# Substitutions in a minibinder against a PepSY domain-containing protein

The target is a PepSY domain-containing protein from a Clostridiales bacterium.

Target sequence: MKTILNKYEALKAALEELGLDAETSRVLSLEYRGAYCEVVISTEWLNYDCYIDRVTGELAGIDTMPQEDPEAFEGDLCAELLREEEKAA

Starting binder sequence: GLPFEGLSRETFRALMAAIPRNGFRLRIELDRLAQEFSRNGESWSEEEREEFERRFEEFLREVEEELR

Predicted structure:
């Protein structure tokens, strides 16, 4: 049974597609963009701005930028956010 | 890159600039190597550091091959 991904499911899909560890990655933004979810993820070194197809869970687009030195590595820890969402479900 | 002298943000940015933006798989791999270094590098034994250097050198050769 296939459903349209919500933004937290899209975040999981993004982490998996990118091979990123939820314990070392932070989410800056999760925004629905029609058939896609825009997922902005930050690591200590690199920012990811990616689009996840909400039907397939596949990476539809990506751009990367090196972390800027000051406070660019902020946002909620992905692992914490996902654990909290699972509890609320 | 210069594994033994540490991976500075200047070096990271230079390597990212060398990888085309559409080469996102290699950029992701560089990010993973950088994270591994920053999280673990101070605690590595000499053997672990040498292994990381080999992996980093292999990565750089991969980048060079992709740019041909």
């Amino acid at each position: 049974m296939k459903t349209i991904l919500n933004k937290y499911e899209a975040l999981k899909a993004a982490l998996e597609e990118l091979g990123l560890d939820a314990e070392t990655s932070r989410v800056l933004s999760l925004e629905y963009r029609g058939a896609y979810c825009e997922v902005v993820i930050s690591t200590e070194w690199l920012n990811y701005d990616c689009y996840i197809d909400r039907v397939t869970g596949e990476l539809a687009g990506i751009d990367t930028m090196p972390q800027e030195d000051p406070e660019a590595f902020e946002g909620d820890l992905c692992a914490e956010l996902l654990r909290e969402e699972e509890k609320a479900a | 890159g210069l594994p033994f002298e540490g991976l500075s943000r200047e070096t990271f940015r230079a390597l990212m600039a060398a990888i085309p933006r559409n080469g996102f798989r290699l950029r992701i791999e560089l990010d993973r190597l950088a994270q591994e270094f920053s999280r673990n590098g101070e605690s590595w034994s000499e053997e672990e550091r040498e292994e990381f250097e080999r992996r980093f050198e292999e990565f750089l050769r991969e980048v060079e091959e992709e740019l041909r």

Every structure and every effect on binding reported here comes from computation rather than experiment.

## Trial 1

The starting design receives p.Phe12Gln/p.Arg32Ala. Binder Phe12, in helix 1, rests against target Trp45, Leu46 and Pro66, while Arg32, in binder helix 2, hydrogen-bonds to the backbone of target Gly19. The result is a large predicted loss, and the starting design remains the incumbent. The variant cannot be placed reliably on the target. Putting a polar amide against a hydrophobic patch may be responsible, as may removing the arginine's hydrogen bond.

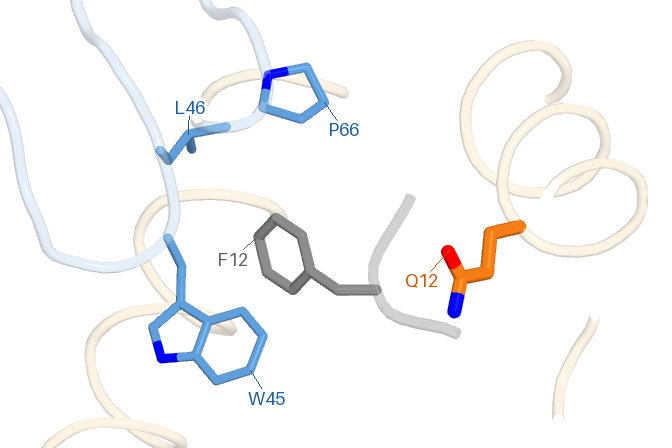
Binder p.Phe12Gln, overlaid on the earlier pose, with the old side chain gray, the new one orange, and target Trp45, Leu46 and Pro66 blue. In every panel, a dashed line is a polar contact in that particular model; the text goes by what most predictions agree on, which may be fewer bonds.

## Trial 2

In helix 2, p.Phe24Tyr/p.Ile28Ala alters a phenylalanine lying against target Leu59 and Ile62 and an isoleucine touching target Leu18 and Tyr48. The pair is predicted to stabilize the complex and is carried forward. Binder Tyr24 keeps the ring's contacts, adds target Leu18 and hydrogen-bonds to target Glu17, whereas Ala28 only grazes the isoleucine's partners. Binder Arg25 also gains a salt bridge to Glu17, although binder Ser38 loses its packing against target Trp45. Engaging Glu17 plausibly helps, but the two substitutions' effects cannot be separated.

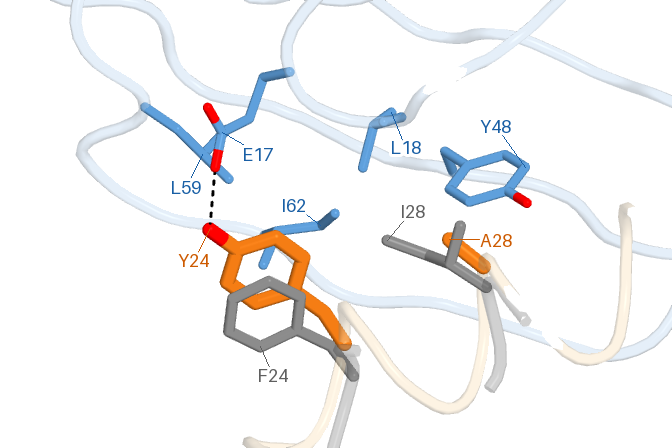
Binder p.Phe24Tyr/p.Ile28Ala with target Glu17, Leu18, Tyr48, Leu59 and Ile62.

## Trial 3

The substitutions p.Arg9His/p.Arg27Met/p.Ala34Glu span both binder helices. Arg9, in helix 1, touches target Pro70. In helix 2, Arg27 hydrogen-bonds to target Thr64, and Ala34 meets target Trp45 through packing and a backbone hydrogen bond. The variant is a far poorer predicted binder and is discarded. None of the new residues holds a steady target contact. Methionine cannot donate arginine's hydrogen bonds, and glutamate may be too large and polar beside the tryptophan.

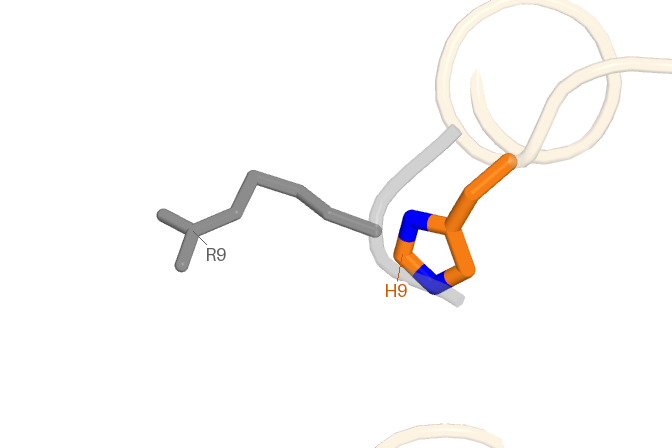
Binder p.Arg9His, with the old binder overlaid on the new pose and no target residue near enough to draw.

## Trial 4

With p.Arg13Glu/p.Arg27Tyr/p.Ala34Val, the binder residues facing target Thr64 and Trp45 change again, along with helix 1 Arg13, which forms a salt bridge with target Glu68. A large predicted loss leaves the incumbent in place. No dependable binding mode emerges. Charge repulsion from Glu68, lost bonds to Thr64 and crowding of Trp45 by a branched valine are all possible causes.

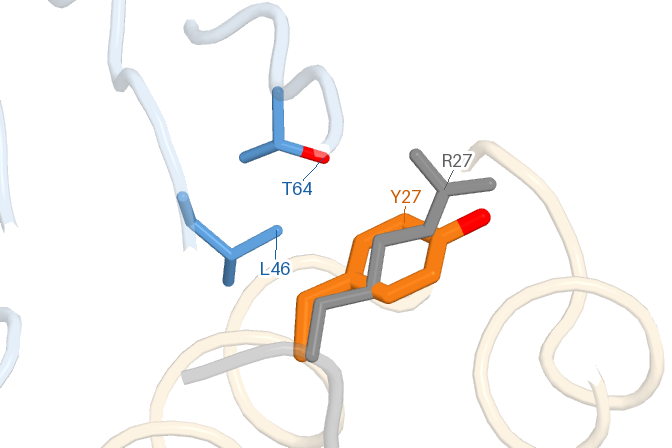
Binder p.Arg27Tyr beside target Leu46 and Thr64.

## Trial 5

In p.Arg13Tyr/p.Asp31Trp/p.Gln35Asn, the arginine paired with target Glu68 changes alongside two helix 2 residues. Binder Asp31 hydrogen-bonds to target Thr43 and Tyr48 and nestles against them and Leu46; binder Gln35 hydrogen-bonds to target Thr24. The set is predicted to destabilize the complex severely and is dropped. The variant's position is uncertain, but an indole probably fits poorly where a small carboxylate accepts bonds from hydroxyl groups.

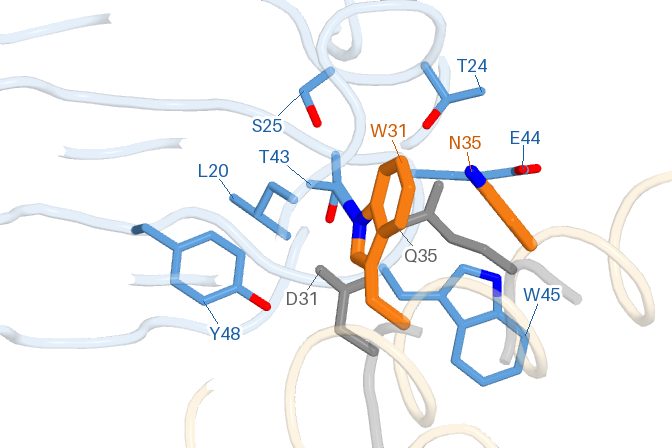
Binder p.Asp31Trp/p.Gln35Asn among target residues including Thr24, Thr43, Trp45 and Tyr48.

## Trial 6

The pair p.Arg9Tyr/p.Ala28Ser replaces the arginine touching target Pro70 and the alanine brushing target Leu18 and Tyr48. The predicted loss is large, so neither is kept. Binder Tyr9 lies against target Trp45 and Pro70 and bonds to the backbone of target Gln67, while Ser28 contacts target Tyr48. However, binder Ala34 loses its backbone hydrogen bond to Trp45. That loss, or a hydroxyl in nonpolar surroundings at position 28, may outweigh the added contacts.

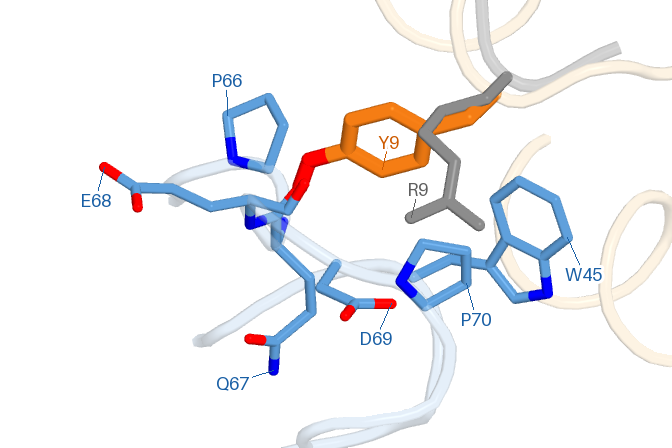
Binder p.Arg9Tyr with target Trp45 and the stretch from Pro66 to Pro70.

## Trial 7

The variant carries p.Arg13Gln/p.Asp31Tyr/p.Arg32Lys. In the incumbent, Arg13 pairs with target Glu68, Asp31 bonds to target Thr43 and Tyr48, and Arg32 bonds to the backbone of target Leu18 and touches Gly19. It is a much poorer predicted binder with these changes, which are set aside. No reliable placement is found. As in trial 5, an aromatic ring may overfill the aspartate's site, though the lost arginines could also matter.

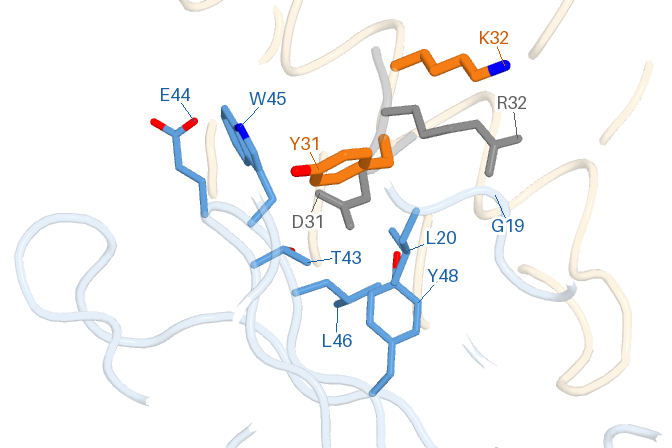
Binder p.Asp31Tyr/p.Arg32Lys near target residues including Gly19, Thr43, Leu46 and Tyr48.

## Trial 8

The substitutions p.Met16Ser/p.Gln35Leu affect a helix 1 methionine covering target Leu46 and Pro66 and the glutamine bonded to target Thr24. They bring a large predicted loss, and the incumbent stands. The modelled complex is too uncertain to assign contacts. Serine is probably too short and polar to cover the hydrophobic patch, and a leucine side chain cannot hydrogen-bond.

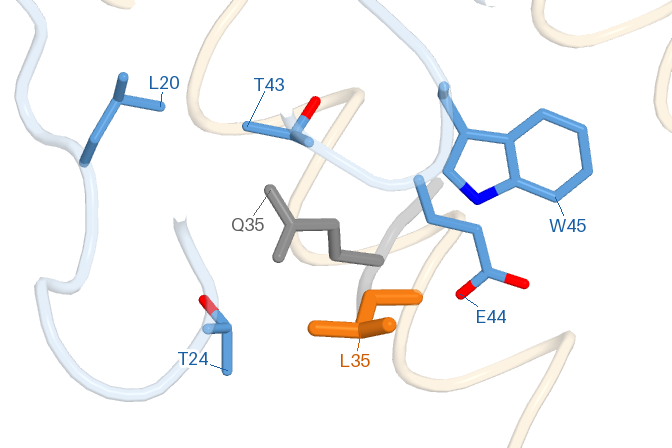
Binder p.Gln35Leu with target Leu20, Thr24, Thr43, Glu44 and Trp45.

## Trial 9

Here p.Arg13Tyr/p.Tyr24Phe removes the charge facing target Glu68 and the hydroxyl bonded to target Glu17. The variant is a poorer predicted binder and is not retained. Binder Tyr13 contacts target Pro66 and Gln67, bonding to the latter's backbone, and binder Phe24 still meets target Leu18, Leu59 and Ile62. The missing links to Glu17 and Glu68 may explain the result, as may the loss of binder Ala34's backbone bond to target Trp45.

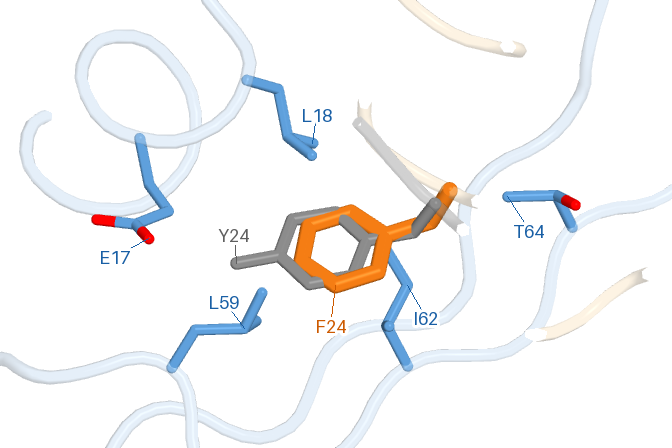
Binder p.Tyr24Phe with target Glu17, Leu18, Leu59, Ile62 and Thr64.

## Trial 10

Two helix 2 side chains shrink in p.Asp31Ser/p.Ser38Ala: the aspartate bonded to target Thr43 and Tyr48, and the serine bonded to target Trp45. This is predicted to destabilize the complex greatly, and the incumbent is unchanged. The variant has no well-defined binding mode. Serine at binder position 31 may fall short of the aspartate's partners, and alanine at 38 lacks a hydroxyl to offer the tryptophan.

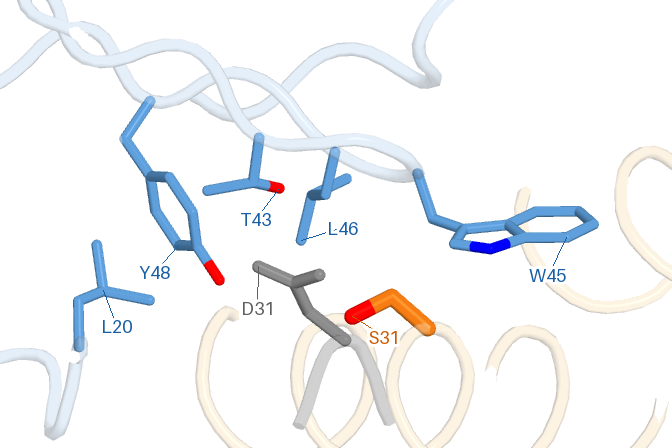
Binder p.Asp31Ser facing target Leu20, Thr43, Trp45, Leu46 and Tyr48.

## Trial 11

The pair p.Arg13Lys/p.Asp31Gln keeps a positive charge opposite target Glu68 and puts a longer, neutral amide where aspartate bonds to target Thr43 and Tyr48. A large predicted loss rules it out. Binder Lys13 scarcely reaches Glu68. Binder Gln31 contacts target Thr43, Trp45 and Leu46 but hydrogen-bonds only to Tyr48, and binder Ala34 loses its backbone bond to Trp45. The extra length may disturb how helix 2 sits.

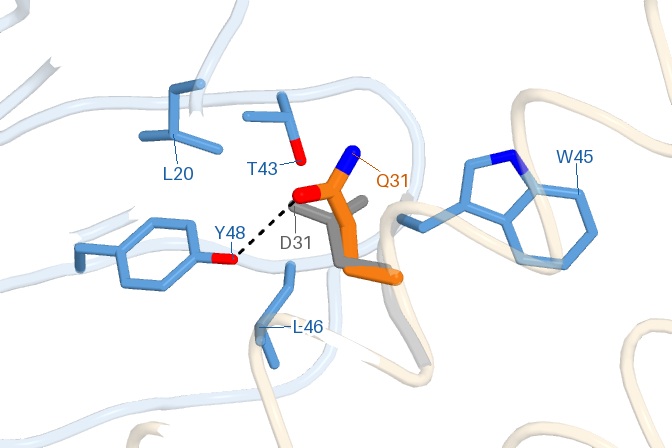
Binder p.Asp31Gln with target Leu20, Thr43, Trp45, Leu46 and Tyr48.

## Trial 12

In p.Arg9Ile/p.Gln35Met, hydrophobic residues replace the arginine touching target Pro70 and the glutamine bonded to target Thr24. The outcome is a far poorer predicted binder, which is discarded. Binder Ile9 rests on target Trp45, while Met35 only skims target Thr43, Glu44 and Trp45. The Thr24 bond and binder Ala34's backbone bond to Trp45 both disappear, and the nonpolar contacts apparently do not compensate.

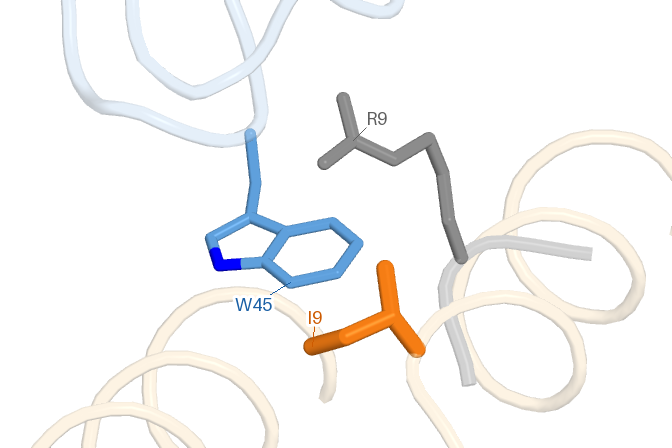
Binder p.Arg9Ile beside target Trp45, with the old binder overlaid on the new pose.

## Trial 13

The substitutions p.Gly23Glu/p.Arg25Lys alter a loop glycine with no steady target contact and the helix 2 arginine paired with target Glu17. They yield a predicted gain and join the incumbent. Binder Lys25 keeps the salt bridge, Glu23 makes no lasting contact, and binder Tyr24 now also packs against Glu17. A closer fit around that glutamate or a less flexible loop could contribute, but neither substitution is tested alone.

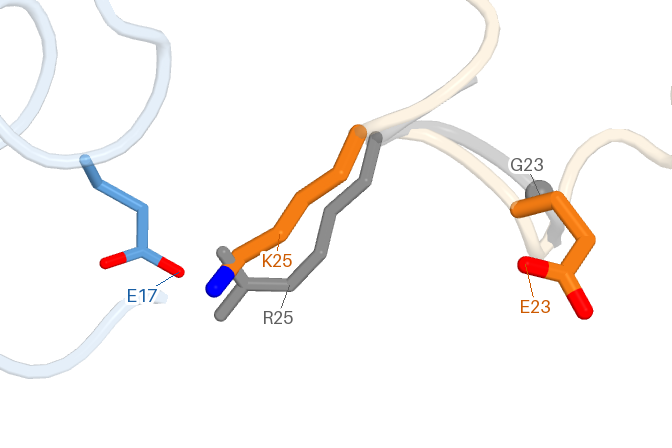
Binder p.Gly23Glu/p.Arg25Lys with target Glu17.

## Trial 14

Both charges are conserved in p.Arg9Lys/p.Asp31Glu. In this incumbent, Arg9 forms a salt bridge with target Glu44, bonds to its backbone and leans on target Trp45; Asp31 still bonds to target Thr43 and Tyr48. The pair is predicted to destabilize the complex strongly and is dropped. Binder Glu31 retains the aspartate's hydrogen bonds, while Lys9 loses the backbone bond. Elsewhere, binder Phe12 leaves target Leu46 and Pro66, binder Arg13 releases target Glu68, and Arg13 and Met16 move onto target Trp45. This rearrangement suggests that the longer acid may keep its partners only by shifting the binder.

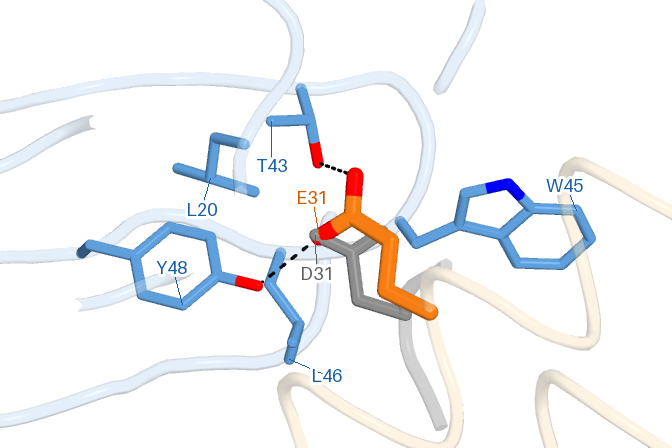
Binder p.Asp31Glu against target Leu20, Thr43, Trp45, Leu46 and Tyr48.

## Trial 15

The combination p.Arg9Lys/p.Tyr24Phe changes the arginine engaging target Glu44 and Trp45 and the tyrosine bonded to target Glu17. A predicted loss follows, and the incumbent stays. Binder Lys9 keeps the backbone bond and Trp45 contact but lacks the salt bridge. Binder Phe24 retains its hydrophobic partners and loses Glu17. With trials 2 and 9, this points to a useful tyrosine hydroxyl. Because trial 14 shares Lys9 and fares worse, Glu31 probably contributes to that larger loss.

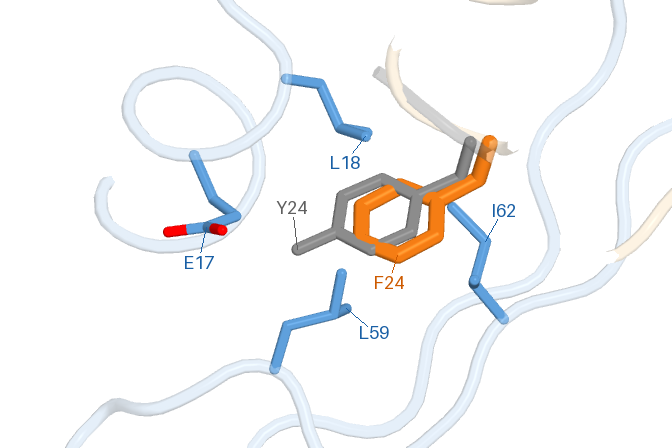
Binder p.Tyr24Phe beside target Glu17, Leu18, Leu59 and Ile62.

## Trial 16

Two acids enter helix 2 through p.Ala28Glu/p.Gln35Glu. Binder Ala28 sits against target Tyr48, and Gln35 bonds to target Thr24 and touches Thr43. The predicted loss is large, and neither substitution is kept. The variant cannot be positioned with confidence. Burying a charge at position 28 is probably costly, and glutamate at 35 lacks glutamine's hydrogen-bond donor.

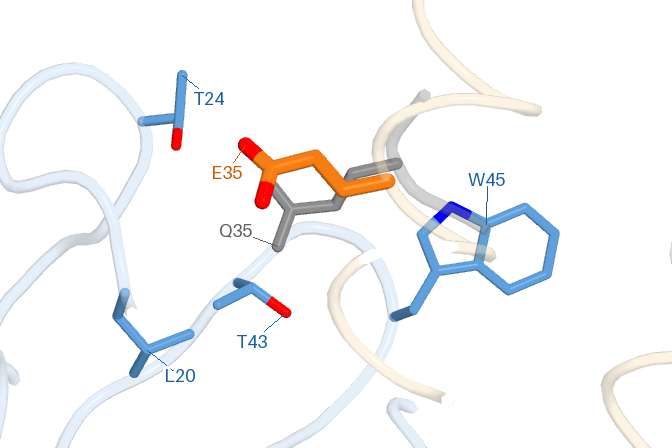
Binder p.Gln35Glu, overlaid on the earlier pose, with target Leu20, Thr24, Thr43 and Trp45.

## Trial 17

The set p.Leu2Pro/p.Asn22Glu/p.Glu29Ser changes two loop residues and one in helix 2, none in steady contact with the target. The variant is a better predicted binder and becomes the incumbent. The new residues likewise make no steady contact, although binder Arg9 additionally touches target Pro70. The contacts do not clearly explain the gain, which may reflect an indirect effect on binder shape.

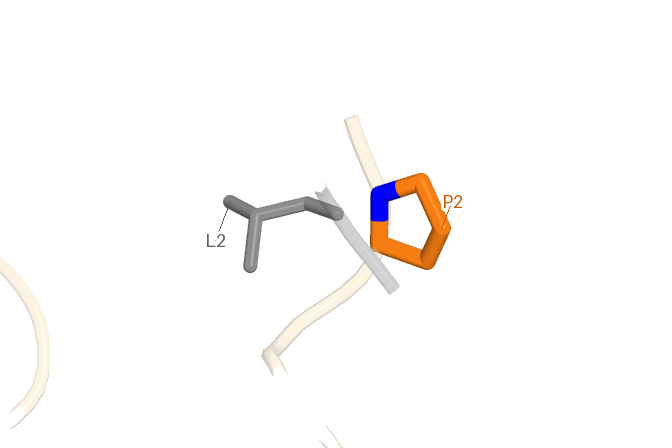
Binder p.Leu2Pro, with no target residue near enough to draw.

## Trial 18

In p.Pro3Leu/p.Ala18Ile, larger hydrophobic side chains replace a loop proline and a helix 1 alanine, neither of which steadily touches the target. Predicted binding is essentially unchanged, so the incumbent is retained. Both new residues also lack steady contacts, which probably accounts for the neutral result.

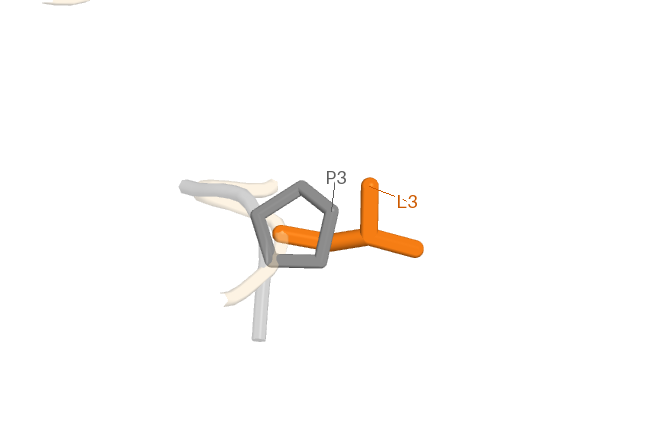
Binder p.Pro3Leu, with no target residue within drawing range.

## Final design and what the predictions favor

The best design is that of trial 17, a far better predicted binder than the start. It carries p.Leu2Pro/p.Asn22Glu/p.Gly23Glu/p.Phe24Tyr/p.Arg25Lys/p.Ile28Ala/p.Glu29Ser.

Final binder sequence: GPPFEGLSRETFRALMAAIPREEYKLRASLDRLAQEFSRNGESWSEEEREEFERRFEEFLREVEEELR

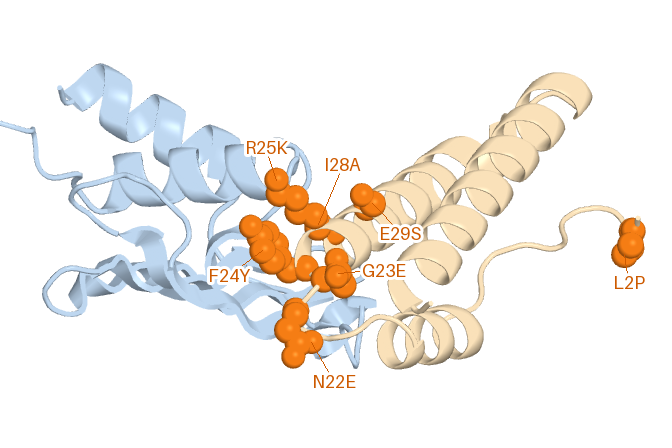
The whole final complex, with the target pale blue, the binder pale orange and side chains that differ from the start as orange spheres.

The predictions favor nonpolar cover for target Trp45, Leu46 and Pro66, supplied by binder Leu7, Phe12 and Met16. Trp45 also meets a small binder Ala34 and a hydrogen-bonding Ser38, and loss of the Ala34 backbone bond repeatedly accompanies poorer predicted binding. At binder position 31, the short carboxylate of aspartate appears best matched to target Thr43 and Tyr48. Variants with Trp, Tyr, Ser, Gln or Glu there all show large predicted losses, though each carries other substitutions.

At binder position 24, the predictions favor tyrosine, whose ring covers target Leu18, Leu59 and Ile62 while its hydroxyl reaches target Glu17. A positive residue at binder position 25 pairs with the same glutamate, and a nonpolar residue suits position 28. Binder Arg9, Arg21, Arg27, Arg32 and Gln35 supply polar links to target Glu44, Asp63, Thr64, the Leu18 backbone and Thr24, respectively.

With the caution that all substitutions are made in groups, the predictions argue against polar residues at binder positions 12, 16 and 28, added bulk at 34, and replacing Arg9, Arg13, Arg27, Asp31 or Gln35. Positions without steady target contact appear to offer the most freedom.